The target was the anti-sigma F factor antagonist from Eubacteriales.

Target sequence: MDISFDVIGKNMIITMEKELDHHNAEIVRNAADKYIYTNKITNIIFDFKKTIFMDSSGIGVILGRYKMVSTLGGKISVVNVRPEVERILLLSGLYKLIKKYESLEEALENENV

Starting nanobody, numbered sequentially along its chain like the target: QVQLQESGGGLVQAGGSLRLSCAASGTTLSGSLVGWYRQAPGKEREFVATIFGGDMTNYADSVKGRFTISRDNAKNTVYLQMNSLKPEDTAVYYCAVLPFGKSSSVGGNEYWGQGTQVTVSS

The two are predicted to dock like this:
């Protein structure tokens, strides 16, 4: 349970752990909802620098957060995606809805509002 | 053992329709990410459509409005209804599933079918 959450402006940065699966999907969902209600967050950046595995539960977390922030006019971004996880994201078709950046710094520069 | 079998491909005239089926054994398609992909000769495999959860669908821009992905959980089968077919839709069509949980692989544990040929003549 070493998923970390940081806030920079209207961006919530979620630093994921080694795997994004059913267990930590619920943790992410609950924390994101709380931060959005209490801090007027509109954008979420998933940092996958530690992540090497993702299943359909992980796809659900990203898609659910996309649907939520879209109602607020916000966006979902992913950064530091390893090749192993990149394959899964490409397979999912999620890049039609979310944006990939090569680093957190790049994402913050482009999504800073 | 997970197996995906595509069927329903064939030769059709432009403007025609085909329905592809992807039947699964050894895994449950219900709730999982399931997708259709295609590869034309000399091109890379490309995303066509996905279905996730109960009814969350996503489509490539080139097929949106013409293709519909759906799922029949009782038959453990995913479909791709292809209408208003164009010659550029000619390709081998593959289905794939990303199951829940892991099977000791890194990245993910997606399984692929063998493909079914779709040929659209002008």
């Amino acid at each position: 349970m070493d998923i970390s959450f940081d806030v920079i402006g209207k961006n919530m940065i979620i630093t994921m752990e080694k795997e994004l699966d059913h267990h930590n999907a619920e943790i992410v969902r609950n924390a994101a909802d709380k931060y959005i209600y209490t801090n007027k967050i509109t954008n979420i950046i998933f940092d996958f620098k530690k992540t090497i595995f993702m299943d359909s539960s992980g796809i659900g977390v990203i898609l659910g957060r996309y649907k939520m922030v879209s109602t607020l006019g916000g966006k979902i971004s992913v950064v530091n995606v390893r090749p192993e996880v990149e394959r899964i994201l490409l397979l999912s078709g999620l890049y039609k809805l979310i944006k990939k950046y090569e680093s957190l710094e790049e994402a913050l520069e482009n999504e800073n509002v | 053992q997970v197996q995906l079998q595509e069927s329903g491909g064939g030769l059709v005239q432009a403007g025609g329709s085909l329905r592809l089926s992807c039947a699964a054994s050894g895994t449950t398609l219900s709730g999982s990410l399931v997708g259709w992909y295609r590869q034309a000769p000399g091109k890379e495999r490309e995303f066509v459509a996905t279905i996730f959860g109960g009814d969350m669908t996503n489509y490539a821009d080139s097929v949106k409005g013409r293709f519909t992905i759906s799922r029949d959980n009782a038959k453990n089968t995913v479909y791709l209804q292809m209408n208003s077919l164009k010659p550029e839709d000619t390709a081998v069509y593959y289905c794939a599933v990303l199951p829940f949980g892991k099977s000791s692989s890194v990245g993910g544990n997606e399984y692929w079918g063998q493909g079914t040929q779709v040929t659209v003549s002008s």

All structures and outcomes here were computed, and no binding was measured.

## Candidate 1

Y59T+G107P left computed binding about level with the starting design. Binder position 59 had only grazed the target, but CDR3 Gly107 had made a backbone hydrogen bond with target Ile52, which proline did not keep. New contacts from binder Ser104 and Ser105 may have compensated. The mutations were not retained.

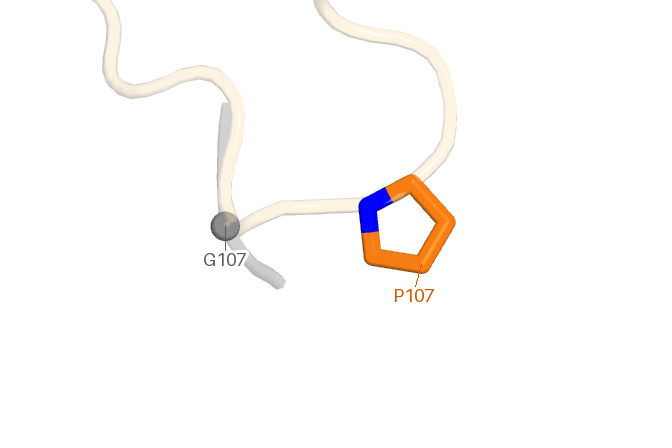
G107P with the old binder overlaid on the new pose, old side chain gray and new orange; target residues, blue in close-ups, are too distant to appear. Each close-up shows one of several predicted models, with close polar atoms joined by dashes; the discussion ignores those that don't recur across predictions.

## Candidate 2

With F52L+N58I, both in CDR2, computed binding went up. Asn58 had hydrogen-bonded to the backbone of target Gly93, whereas isoleucine packed against Gly93, Leu63, Leu94 and Leu97. Binder Leu52 kept only target Ile59 from phenylalanine's broader footprint. Covering the leucine-rich patch plausibly drove the gain, though neither mutation was tested alone. This became the parent.

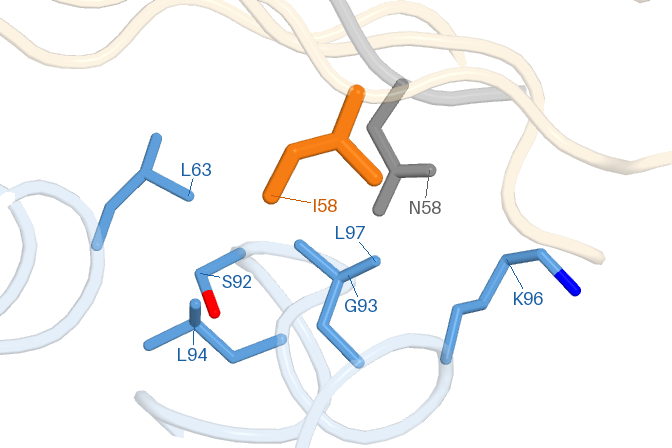
N58I beside target Leu63, Gly93, Leu94 and Leu97.

## Candidate 3

L98H+E110Q made little difference to predicted binding, so the parent stayed. In CDR3, His98 kept leucine's contact with target Ile88 but not Asp55. Gln110 replaced glutamate's salt bridge to target Arg87 with a hydrogen bond to its backbone, and still lay against Leu91. The pose shifted, suggesting that the interface could adjust to losing this charge pair.

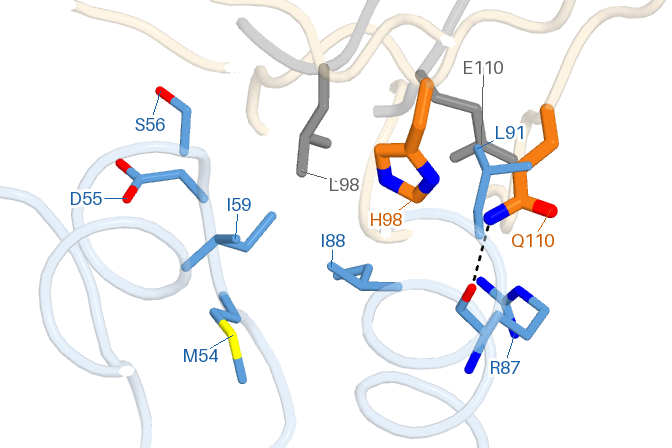
L98H+E110Q near target Asp55, Arg87, Ile88 and Leu91.

## Candidate 4

Y59K+F100L was predicted to bind about as well as the parent and was set aside. Binder Lys59, like tyrosine, only brushed target Lys96. In CDR3, Leu100 rested on target Ser56 and Ser57, where phenylalanine had rested on His22, apparently an even trade.

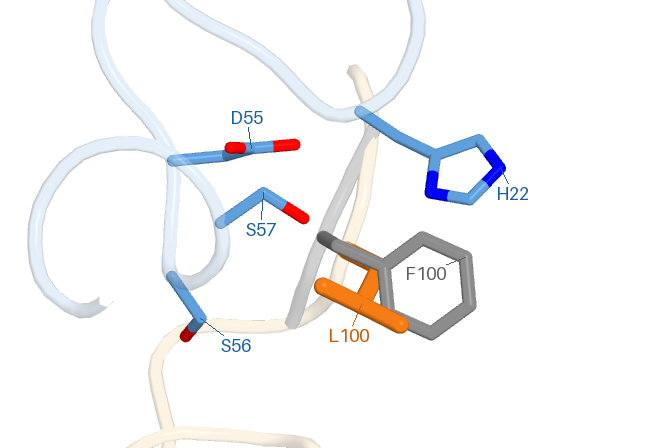
F100L with target His22, Ser56 and Ser57.

## Candidate 5

Computed binding went down with A96L+E110L, and the pair was dropped. CDR3 Leu110 packed against target Arg87, Ile88 and Leu91 but could not form glutamate's salt bridge. Binder Leu96 scarcely reached target Leu91, where alanine had made no steady contact. Losing a polar partner for the arginine, or crowding the base of CDR3, could explain the decline.

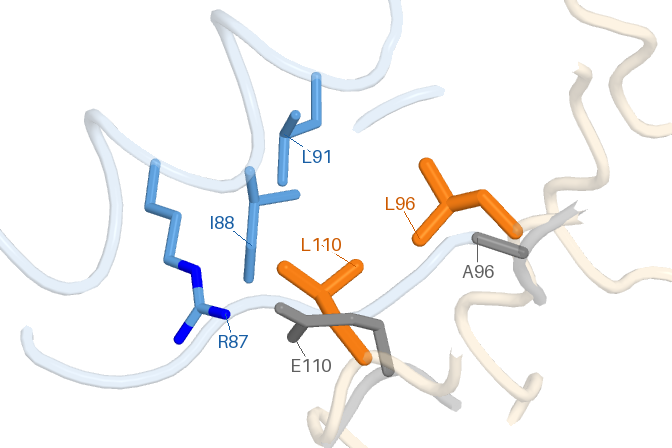
A96L+E110L facing target Arg87, Ile88 and Leu91.

## Candidate 6

P99R+E110D left computed binding essentially unchanged and was not kept. The shorter binder Asp110 preserved the salt bridge to target Arg87 but lost Leu91. Binder Arg99 made a backbone hydrogen bond to that same arginine, whereas proline had lightly touched target Asp55 and Ser56. The pose moved, seemingly exchanging contacts without net benefit.

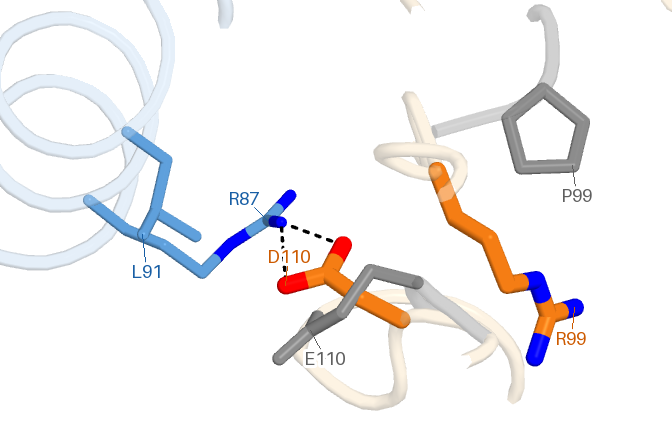
P99R+E110D near target Arg87 and Leu91, with the old binder overlaid on the new pose.

## Candidate 7

Predicted binding held steady with T50S+G108F, leaving the parent in place. In CDR2, Ser50 kept threonine's hydrogen bond to the backbone of target Ser92 while losing the packing there, suggesting that the hydroxyl mattered more than the methyl. CDR3 Phe108 reached target Phe53, a contact glycine had lacked, with no evident payoff.

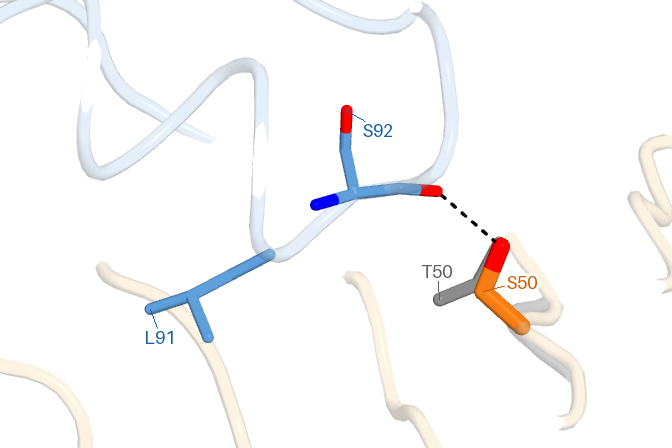
T50S next to target Leu91 and Ser92.

## Candidate 8

T50K+I58L was predicted to bind far worse and was discarded. The binder could not be placed reliably, so its new contacts were unknown. In the parent, Thr50 sat against target Ser92 and Ile58 covered the neighbouring leucines. A long, charged lysine probably fitted poorly in threonine's place, though the change at 58 may have contributed.

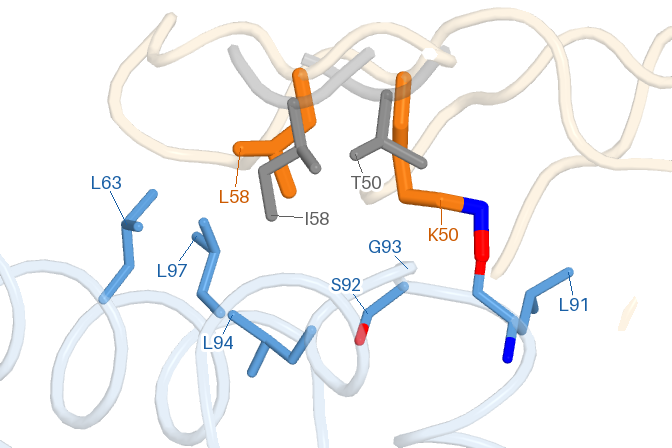
T50K+I58L with target Leu63, Ser92, Gly93, Leu94 and Leu97.

## Candidate 9

L33N+N109Y sent computed binding sharply down, gave no trustworthy pose and was dropped. CDR1 Leu33 had packed against target Ile59 and Ser92, while CDR3 Asn109 had been marginal to the interface. Putting a polar amide at a hydrophobic contact was the likelier cause, but the added tyrosine could not be excluded.

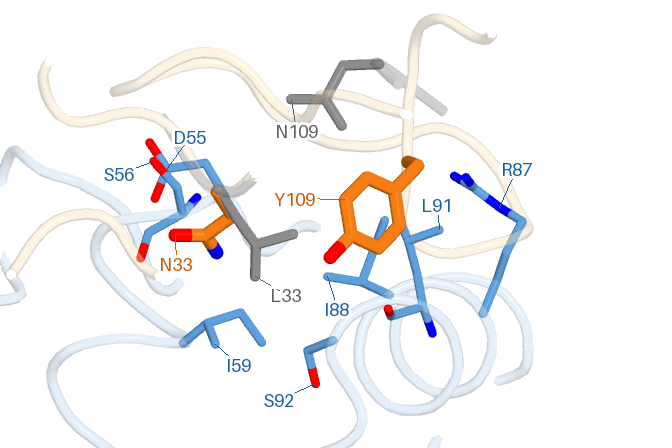
L33N+N109Y overlaid on the parent's pose, near target Ile59, Arg87 and Ser92.

## Candidate 10

For T50L+I58Y, computed binding fell steeply, and the parent stood. The binding geometry was too uncertain to read. Binder Leu50 lacked the hydroxyl that had bonded to target Ser92, and Tyr58 put a large ring where isoleucine had fitted among target leucines. Either could have disrupted the CDR2 face.

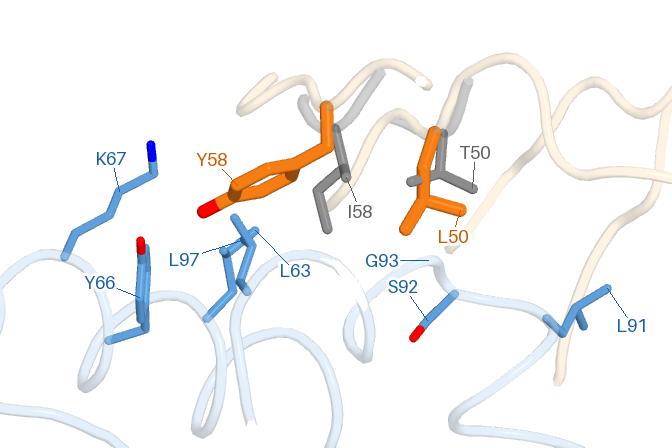
T50L+I58Y overlaid on the parent's pose, near target Leu63, Ser92, Gly93 and Leu97.

## Candidate 11

S32A+F100Y was predicted to bind better and became the parent. CDR3 Tyr100 kept phenylalanine's contact with target His22, added packing on Ser57 and made a backbone hydrogen bond to Ser56, as binder Pro99 now did too. CDR1 position 32 barely met target Ser56 before or after. The contacts pointed to a better-seated CDR3, although tyrosine's effect was not isolated.

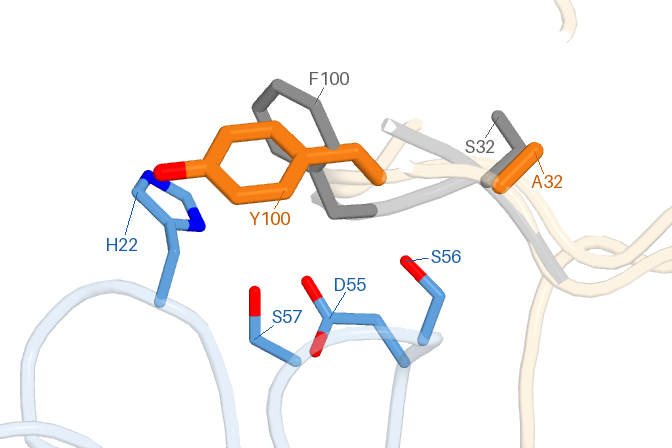
S32A+F100Y around target His22, Ser56 and Ser57.

## Candidate 12

G107W+G108M lowered computed binding and was not adopted. In CDR3, Trp107 packed on target Glu84 and Met108 on Phe53 and Ile88, but Gly107's backbone bonds to target Ile52 and Met54 disappeared. So did the bonds from binder Pro99 and Tyr100 to target Ser56. Replacing both glycines with bulky residues may have unseated the loop.

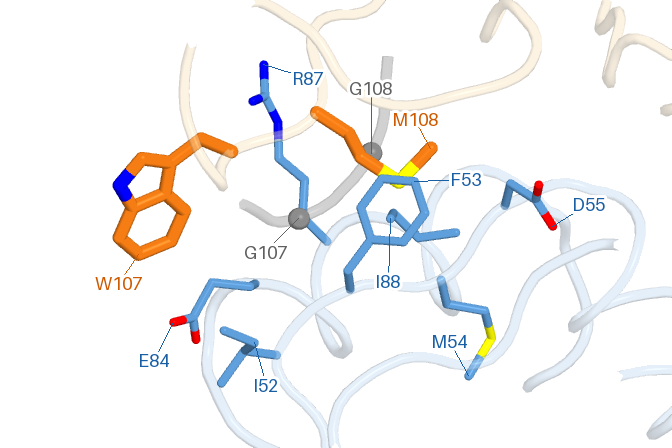
G107W+G108M with target Ile52, Phe53, Met54, Glu84 and Ile88.

## Candidate 13

I58L+E110D was predicted to bind worse, so the parent remained. Binder Leu58 stayed on the leucine patch, gaining target Leu63 and losing Lys96, while Asp110 retained glutamate's contacts with target Arg87 and Leu91. These contacts did not explain the loss. Since E110D had been tolerated in candidate 6, a preference for isoleucine's shape at 58 was a tentative reading.

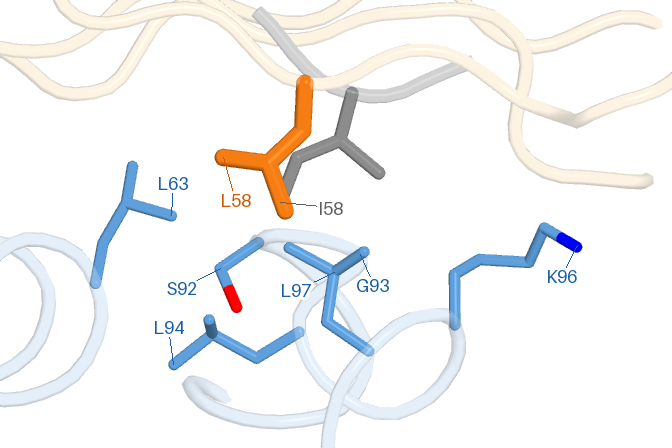
I58L among target Leu63, Gly93, Leu94, Lys96 and Leu97.

## Candidate 14

With T50Q+Y100H, computed binding went down, and neither mutation was kept. Binder His100 preserved tyrosine's contacts with target His22 and Ser56 and hydrogen-bonded to Ser57. Binder Gln50 lost threonine's hydrogen bond and only skimmed target Ser92 and Leu63, making it the likelier culprit.

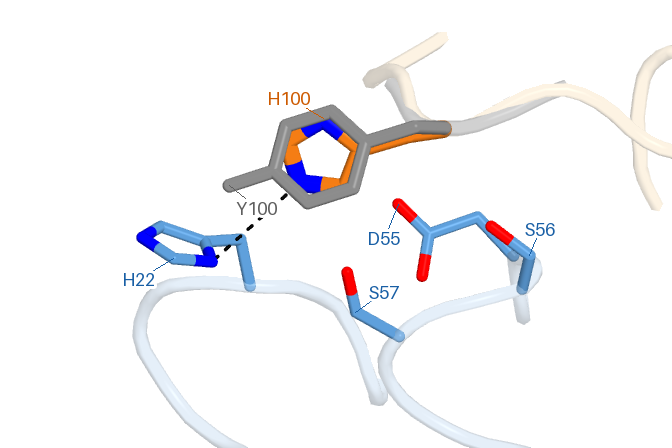
Y100H beside target His22, Ser56 and Ser57.

## Candidate 15

D55W+N109F also reduced computed binding and was set aside. CDR2 Trp55 reached target Lys67, where aspartate had made no steady contact, while CDR3 Phe109 lost asparagine's faint touch on target Phe53. Binder Tyr100 let go of target Ser56 and Ser57, hinting at an indirect disturbance of CDR3.

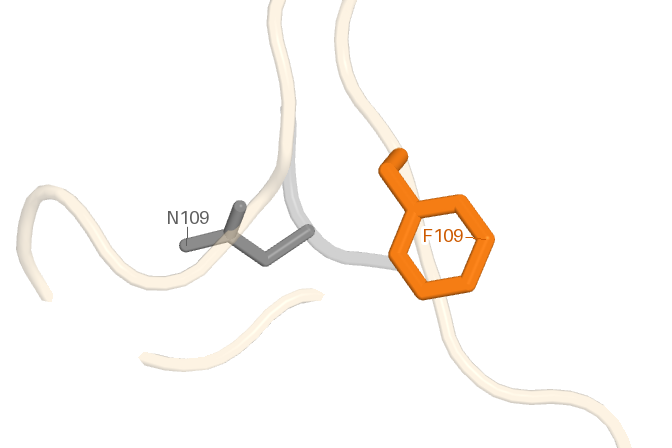
N109F with the old binder overlaid on the new pose and no target residue near enough to draw.

## Candidate 16

I58Y+G108W was predicted to bind much worse and was discarded. Binder Tyr58 hydrogen-bonded to the backbone of target Ser92 and touched Leu63, but lost isoleucine's packing on Leu94 and Lys96. Binder Trp108 lay on target Phe53 and Asp55, where glycine had made only faint contacts. Together with candidate 10, this suggested that tyrosine was too bulky at 58, though both had a second mutation.

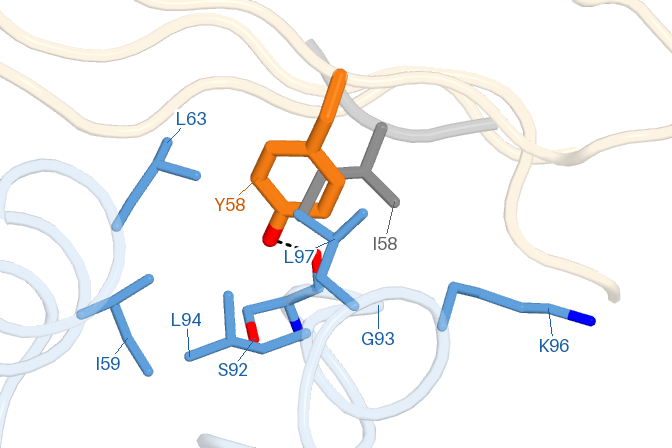
I58Y with target Leu63, Ser92, Leu94, Lys96 and Leu97.

## Candidate 17

Computed binding barely moved with P99N+Y100I, and the parent was retained. Both CDR3 positions lost their backbone bonds to target Ser56, and Ile100 made no steady contact. Binder Asn99 instead packed against target Phe53, Asp55 and Ile88 and bonded to the Met54 backbone, apparently offsetting the loss.

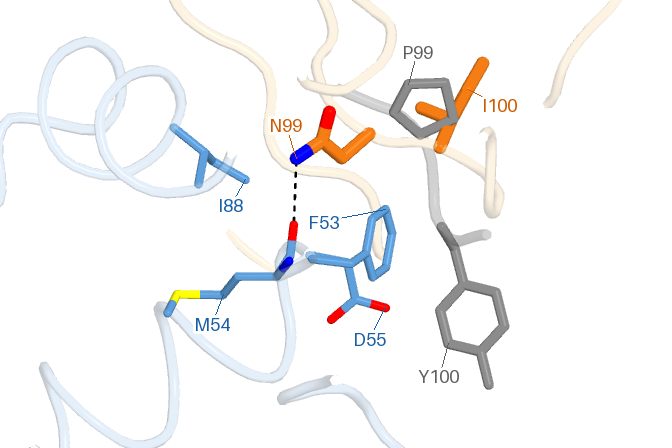
P99N+Y100I near target Phe53, Met54, Asp55 and Ile88, with the old binder overlaid on the new pose.

## Candidate 18

L52V+V106R raised computed binding and was carried forward. Both positions touched the target less: CDR2 Val52 only grazed target Ile59, on which leucine had packed, and CDR3 Arg106 brushed target Arg87 in place of valine's contact with Glu84. The pose shifted, bringing binder Leu33, Phe47 and Met56 onto target Leu91, Ser92 and Gly60, respectively. That reseating may explain the gain, which could not be assigned to either mutation.

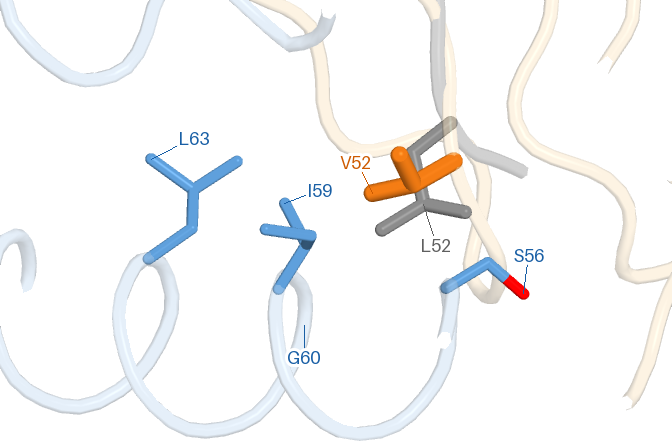
L52V facing target Ser56, Ile59, Gly60 and Leu63.

## What the predictions favored

Candidate 18 was the best design. It carried S32A+F52V+N58I+F100Y+V106R relative to the start, had a confidently modelled interface and was predicted to bind far better.

Final sequence: QVQLQESGGGLVQAGGSLRLSCAASGTTLSGALVGWYRQAPGKEREFVATIVGGDMTIYADSVKGRFTISRDNAKNTVYLQMNSLKPEDTAVYYCAVLPYGKSSSRGGNEYWGQGTQVTVSS

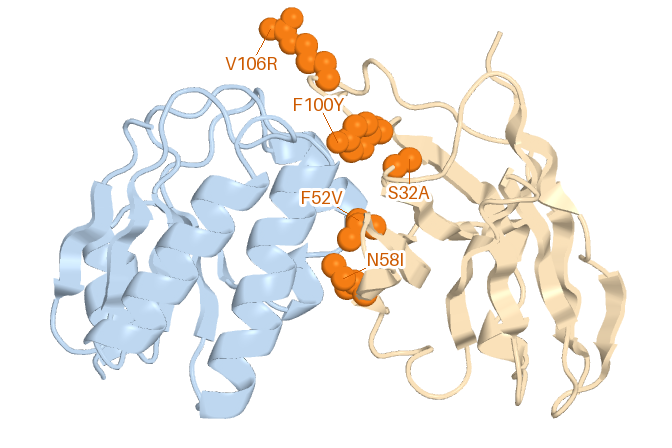
The final complex, with the target pale blue, the binder pale orange and side chains that differ from the start as orange spheres.

The predictions favored close coverage of target Leu91, Ser92 and Gly93 by binder Leu33 and framework Tyr37, Phe47 and Trp112, with Tyr37 bonding to the Leu91 backbone. Beside these, binder position 50 suited a small hydroxyl residue, threonine or serine, for the Ser92 backbone. Isoleucine at 58 best matched target Leu63, Leu94 and Leu97, and a smaller aliphatic residue at 52 accompanied two predicted gains.

CDR3 was more forgiving. The best design placed Leu98 on target Ile88, Tyr100 on His22 and Glu110 against Arg87, but other residues were tolerated at each, including aspartate or glutamine at 110. The binder's Asp61 salt bridge to target Lys96 appeared dispensable.

Although every mutation was tested in a pair, the predictions argued against larger residues at binder position 50, leucine or tyrosine at 58, asparagine at 33, aromatics at 109, leucines at both 96 and 110, and bulky replacements for both Gly107 and Gly108.